Scientist: The target is disulfide oxidoreductase, with this sequence: MQSTEVEVCIYGAEIVCASCVNLPSSKDTYDWLEAAISRKYPNQPFAITYVDINEPHTDPEKAAFAKRVIEEDLFYPVVVINGEIVGEGNPKLKRVFEEMEKYGFCAS

The starting binder is this nanobody, numbered sequentially along its chain: QLQLVESGGGLVQAGGSMRLSCAASGTIDDWIVGWHRQAPGKQRELVAKILIDKPRYDDSVKGRFTISRDNTKNTVYLQMNSLKVEDTAVYYCAAVNMPNTDPTYWGQGTQVTVSS

Backbone model:
Amino acid sequence: MQSTEVEVCIYGAEIVCASCVNLPSSKDTYDWLEAAISRKYPNQPFAITYVDINEPHTDPEKAAFAKRVIEEDLFYPVVVINGEIVGEGNPKLKRVFEEMEKYGFCAS
Amino acid sequence: QLQLVESGGGLVQAGGSMRLSCAASGTIDDWIVGWHRQAPGKQRELVAKILIDKPRYDDSVKGRFTISRDNTKNTVYLQMNSLKVEDTAVYYCAAVNMPNTDPTYWGQGTQVTVSS
């Protein structure tokens, strides 16, 4: 299984949770996940993409899912790995790692 | 409940260096940890943060300050070089486990005073 086939997409926007003090942004979730996955699986490349749900997108899958996040009022950031939703608002690293490992990522 | 304890502050002359430490009472390997500062009469502001092993800096300190972590000691550091009088503030360590979910934990602060 080639790990280069995996894309991690973070669908988000810069909205502050009114009840959450110092809540990290959707881009912080992107940075956090990129760093966590890279540390767990060194030298195992993957693609990671931040998708702003309020911007136009040329990739039809990203455009469709961004529209779905808005229309279904999903709790962003929404983390999607090769089409599978693995987190809404609260991406848990264990769940992210389990999904990556289905595609051949292997931790030491 | 996670506890954060800052240390390393004090008095330093402008142009000097100082290293702050933030020791956590438990494992913070996967956490977002940041340094904030508050000068008298001003709002608390983010100085630097480290997301796992990825650092981010406020523009006012970029190139002068370095954030790092030593997970074997549950400690995050702020190396401050080329200090300026305007860097004078109480420096607070802050940590959060899961973005968008968990409360932020704060330390008590450590005073940094930069004299001309």

Colleague: The structures are predicted, and every change in binding is computed from them rather than measured.

Scientist: What does the binder substitution N100K do in the first round?

Colleague: It is predicted to be very damaging. N100, in CDR3, only grazes target N90, and with lysine there the binder has no reliable placement. So slight a contact doesn't explain the loss. The starting design stays.

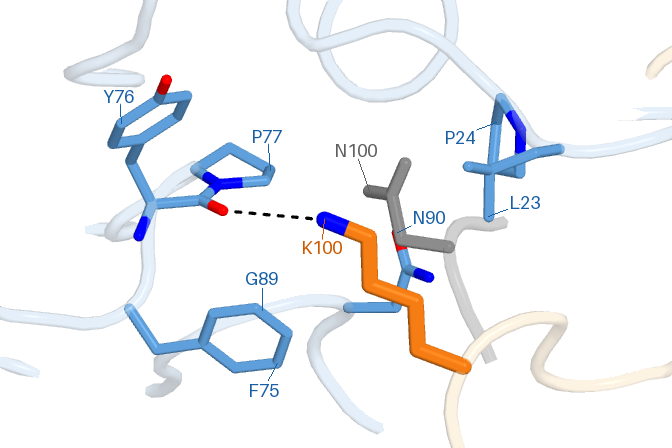
N100K near target P24, P77 and N90, with the old side chain gray, the new one orange and target residues blue. Only one of the repeated predictions is pictured each time, with dashes for its possible hydrogen bonds; only those that persist from model to model count as bonds in the text.

Scientist: And K54Y+N100K?

Colleague: That scores far below the start. Binder K54, in CDR2, forms salt bridges with target D31 and E34, which tyrosine cannot do. The variant's pose is uncertain, though, and N100K is damaging alone, so this says little about Y54.

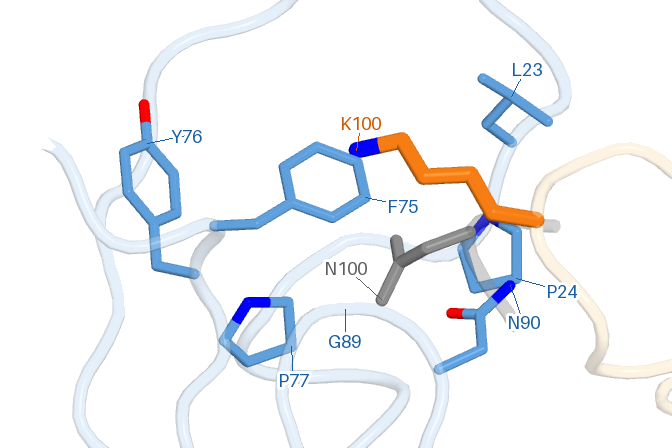
The N100K half of the pair, beside target P24, P77 and N90.

Scientist: How does D30N+I52Q fare?

Colleague: It comes out behind in the prediction, with no dependable pose. In CDR1, D30 pairs with target R39, while CDR2's I52 lies against the target's helical W32, A35, A36 and R39. Removing a charge or making a hydrophobic contact polar could each be costly.

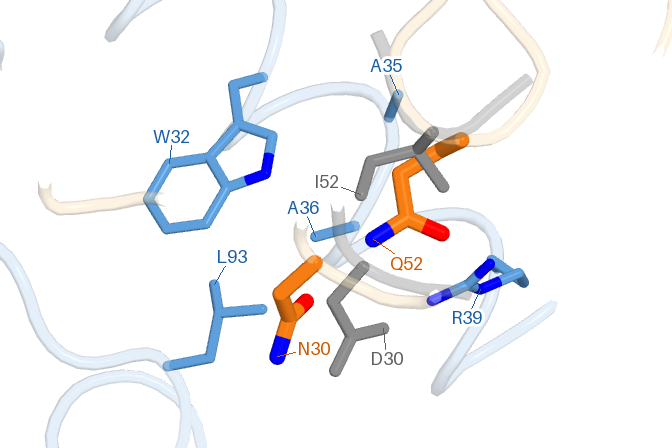
D30N+I52Q laid onto the earlier pose, with target W32, A35, A36, R39 and L93.

Scientist: What about I52V+N97H?

Colleague: The pair scores far below the starting design and cannot be placed with confidence. Valine offers less surface to the target patch around W32 and A36, while histidine adds a ring at a CDR3 position that has no consistent target contact. Their effects can't be separated.

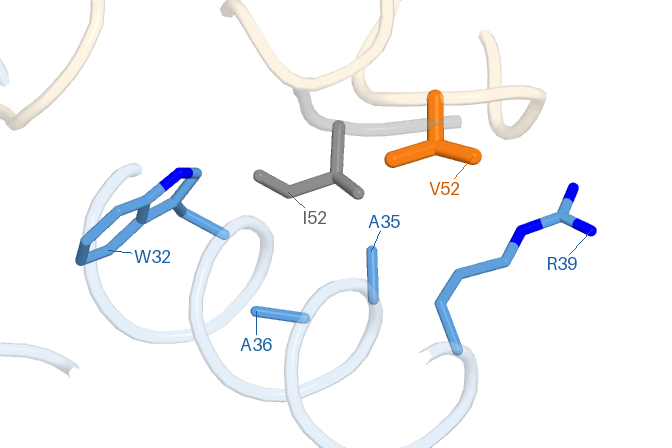
I52V facing target W32, A35, A36 and R39.

Scientist: What happens with T104Q?

Colleague: It is predicted to be advantageous and becomes the best design so far. T104, in CDR3, rests on target N22, whereas glutamine finds no lasting partner. The binder shifts: its D29 gains a salt bridge to target R39, and its framework L46 meets target V21. Some contacts go, including binder I52 against target R39. The benefit may come from this repositioning.

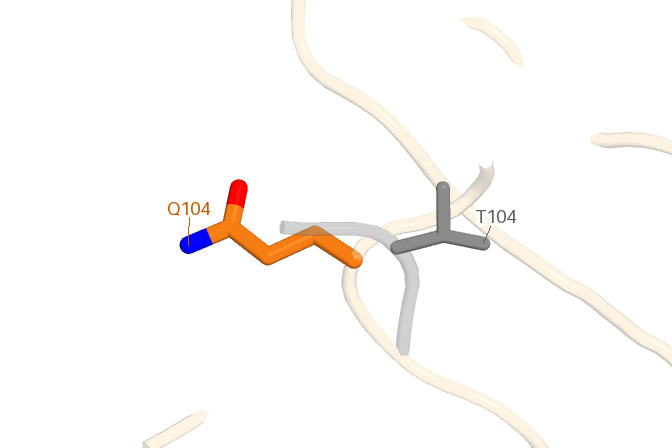
T104Q, with the old binder laid onto the new pose and no target residue close enough to draw.

Scientist: With Q104 carried forward, what does K54N+P99W do?

Colleague: It falls far behind in the prediction, with no trustworthy pose. Asparagine gives up the charge that binder K54 pairs with target E34. P99, in CDR3, nestles against target D28, T29 and W32, where tryptophan may be too large or may alter the loop's shape.

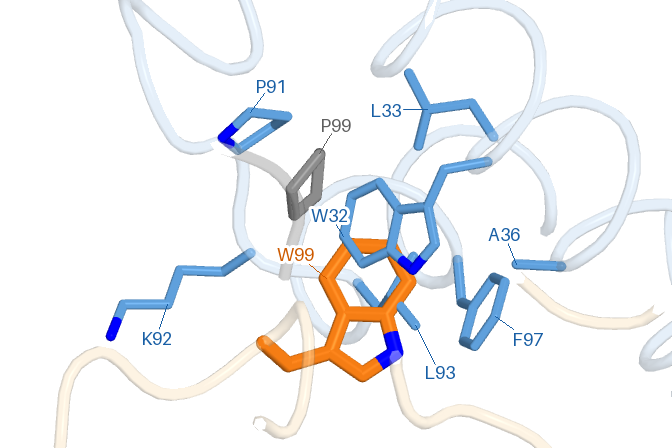
P99W laid onto the earlier pose, among target W32, P91, K92 and L93.

Scientist: And K49R+R56Y?

Colleague: Severely damaging, by the prediction, and the binder's position becomes unclear. Both original CDR2 residues form salt bridges with target D28. K49 also hydrogen-bonds to the backbone of target V21, and R56 pairs with target D31. Tyrosine removes a positive charge from this acidic patch, while arginine keeps one but may not fit where lysine does.

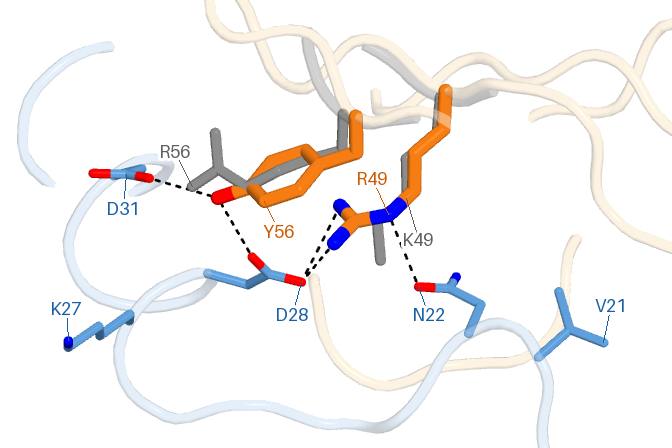
K49R+R56Y with target V21, D28 and D31.

Scientist: What does K54Y do by itself?

Colleague: It scores above the best design so far and is kept. The salt bridge to target E34 becomes a hydrogen bond, and the ring covers target A35 as well as D31. Nearby, binder D53 meets target A35 and binder I52 regains target R39. Tyrosine probably suits this helix by combining a broad face with a polar tip.

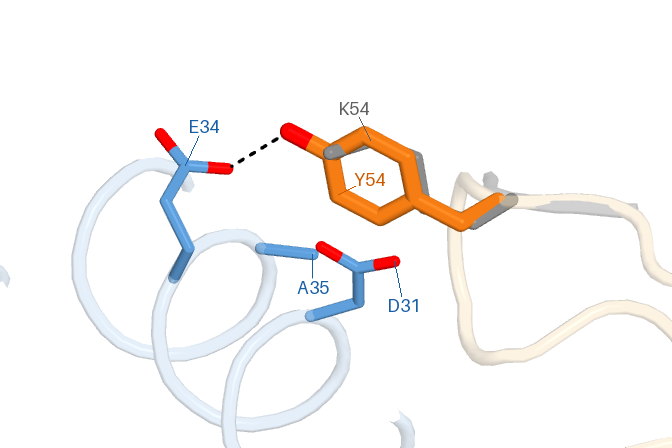
K54Y against target D31, E34 and A35.

Scientist: On top of K54Y+T104Q, how is N97I?

Colleague: It is predicted to be tolerated, scoring about level, and isn't adopted. Either side chain only brushes target W32, so there seems little for a hydrophobic residue to gain. Binder I52 and P99 lose some packing without evident cost.

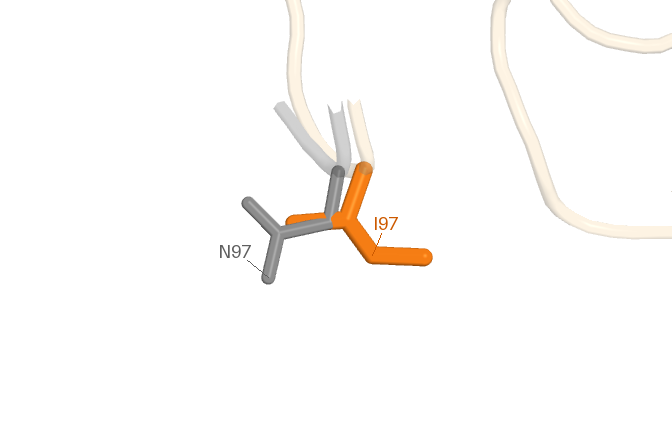
N97I, with no target residue near enough to be shown.

Scientist: What comes of D53V+P99V?

Colleague: It scores far below the best design so far, and no convincing pose emerges. D53, in CDR2, touches target A35, and binder P99 sits against target D28, T29 and W32. Valine is hydrophobic but lacks proline's backbone constraint, which may matter here, although D53V could also be responsible.

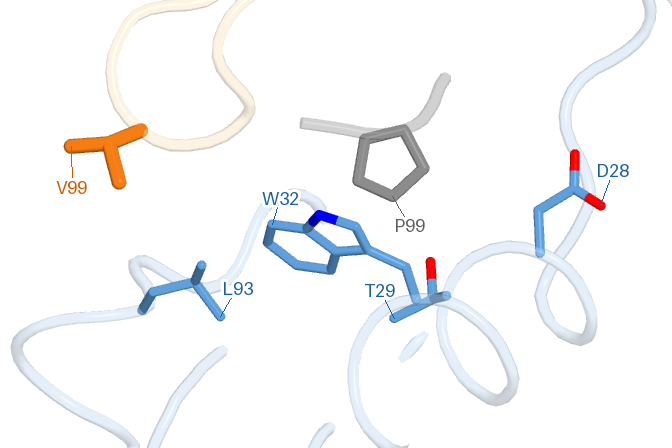
P99V laid onto the earlier pose, near target D28, T29, W32 and L93.

Scientist: How about N100Y?

Colleague: The prediction puts it far behind. In the best design so far, binder N100 lies on target P24 and hydrogen-bonds to target T29 and the S25 backbone. Tyrosine reaches further, to target S26, P77 and N90, but loses the T29 bond, and binder P99 comes off target D28 and T29. The ring may displace the loop, so added contacts need not mean a better fit.

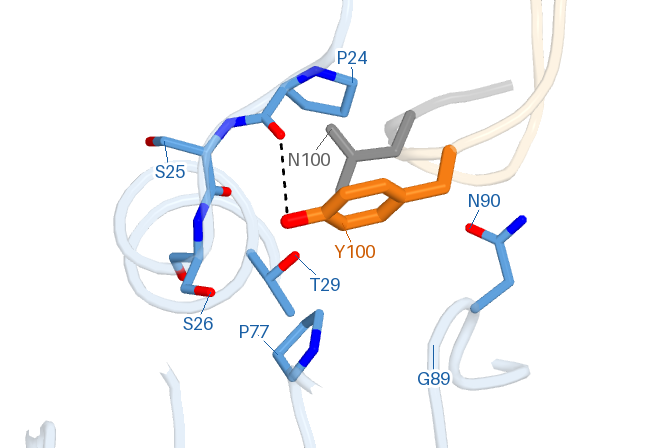
N100Y among target P24, S25, S26, T29, P77 and N90.

Scientist: And the round with I32L+Y54K?

Colleague: That is predicted to be highly damaging. In CDR1, I32 contacts target W32, whereas leucine meets target P24 and D28. Lysine forms salt bridges to target D31 and E34 but leaves A35. The pose moves, and binder L46 and K49 lose contacts with target V21. Undoing K54Y likely contributes, but leucine's share is unknown.

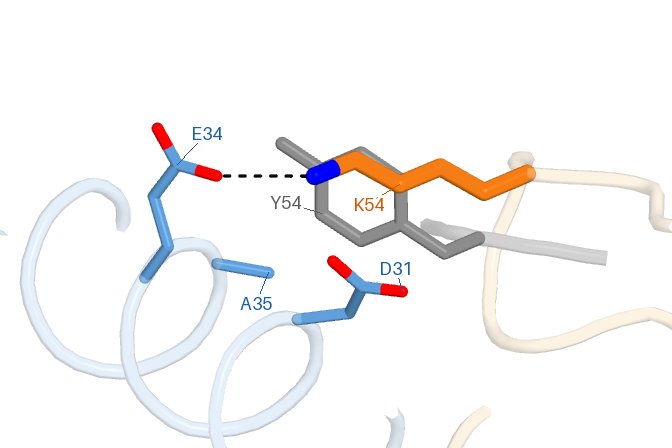
Y54K beside target D31, E34 and A35.

Scientist: What does D30F+N100E give?

Colleague: It comes out ahead in the prediction, and both substitutions are carried forward. Binder position 30 trades a salt bridge with target R39 for packing against target A36, R39, K40, L93 and F97. Those hydrophobic groups and long side-chain stems plausibly suit an aromatic ring. Binder E100 keeps target P24 and the S25 backbone bond, but loses T29 and sits near the like-charged D28. Binder M98 and P99 also gain contacts with target K92 and N90, respectively. Neither substitution is tested alone, so neither gets the credit.

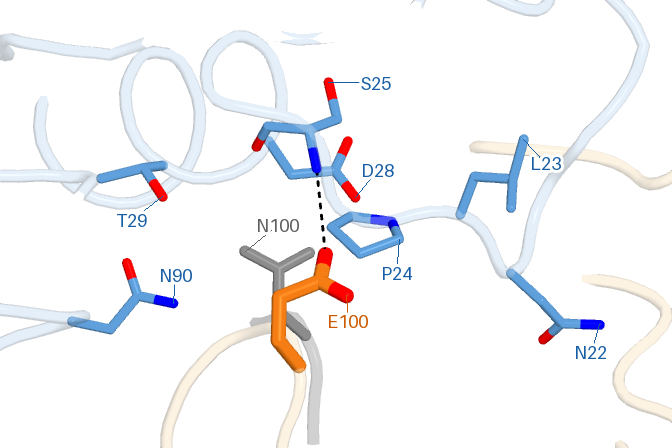
N100E with target P24, S25, D28 and T29.

Scientist: From there, what about I52Y+M98L?

Colleague: It scores far lower, and its placement is unreliable. Binder I52 fits against target W32, A35, A36 and R39, where tyrosine may be too bulky. M98, in CDR3, spans target W32, N90 and K92, a reach that the shorter, branched leucine may lack.

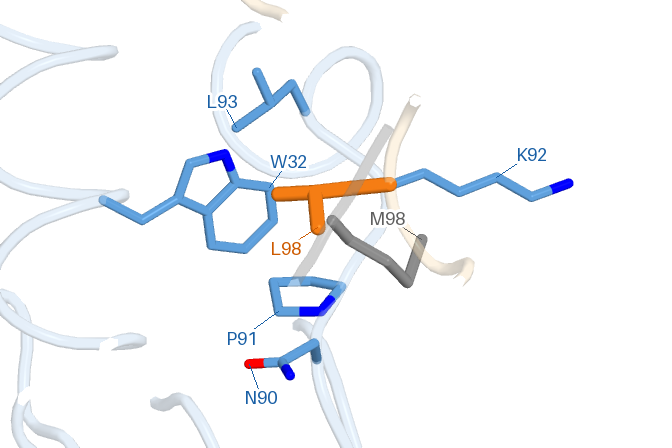
M98L laid onto the earlier pose, by target W32, N90 and K92.

Scientist: How does D53G+P99D compare?

Colleague: It is predicted to be strongly damaging, leaving no clear pose. Glycine removes the salt bridge that binder D53 now makes with target R39. Binder P99 contacts target D28, W32 and N90, so aspartate would put a negative charge beside an acid and an aromatic ring. Either could explain the drop.

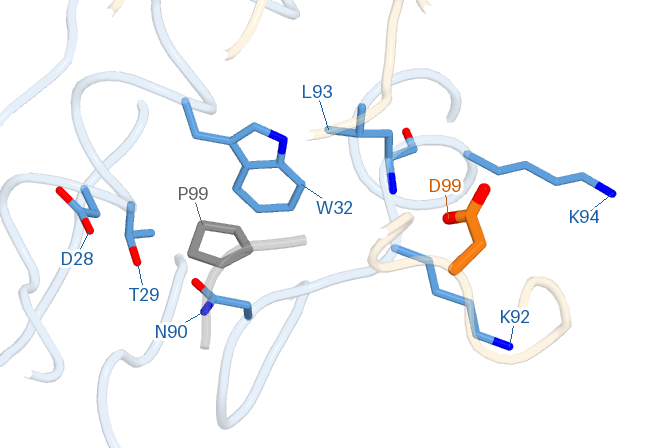
P99D laid onto the earlier pose, near target D28, W32 and N90.

Scientist: And I52L?

Colleague: It comes out far behind in the prediction. Isoleucine's fit against target W32, A35, A36 and R39 gives way to an uncertain pose. Leucine has the same size and similar hydrophobicity but branches further from the backbone, which suggests that exact shape matters here.

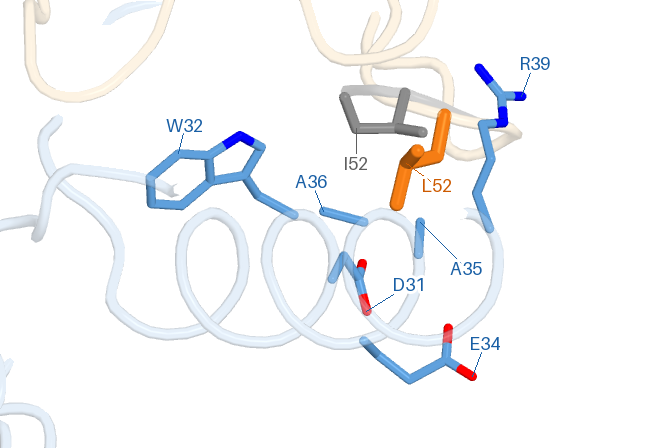
I52L laid onto the earlier pose, against target W32, A35, A36 and R39.

Scientist: Which design is best overall?

Colleague: The one carrying D30F+K54Y+N100E+T104Q. It scores far above the start, with a confidently predicted interface, and its sequence is: QLQLVESGGGLVQAGGSMRLSCAASGTIDFWIVGWHRQAPGKQRELVAKILIDYPRYDDSVKGRFTISRDNTKNTVYLQMNSLKVEDTAVYYCAAVNMPETDPQYWGQGTQVTVSS

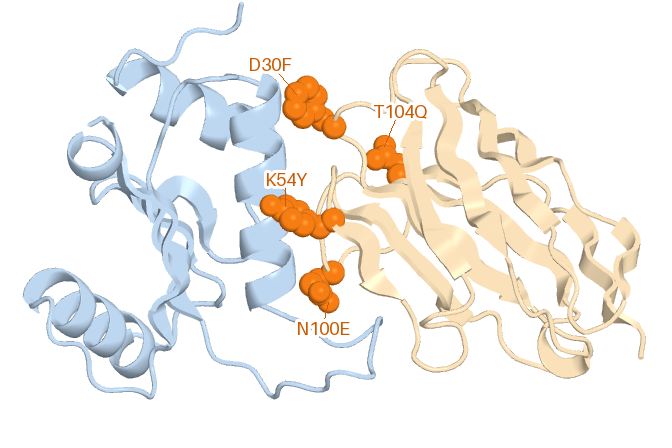
The final complex, with the target pale blue, the binder pale orange and side chains that differ from the start as orange spheres.

Scientist: So what does this target want from a binder?

Colleague: The predictions favor closely fitted hydrophobic side chains around target W32, supplied by binder I32, I52, M98 and P99, and positive charges at binder 49 and 56 facing the acidic patch of target D28 and D31. They favor tyrosine over lysine at binder 54, combining packing with a hydrogen bond, and glutamine at 104, apparently through the pose. Binder F30, reaching target L93 and F97, is favored jointly with E100.

They argue against lysine or tyrosine at binder 100, and even leucine at 52. Every variant replacing binder I52 or P99 scores lower, as does the one changing K49 and R56. The evidence for binder 32, 49, 56, 98 and 99 comes only from paired substitutions, but the predictions favor leaving them intact.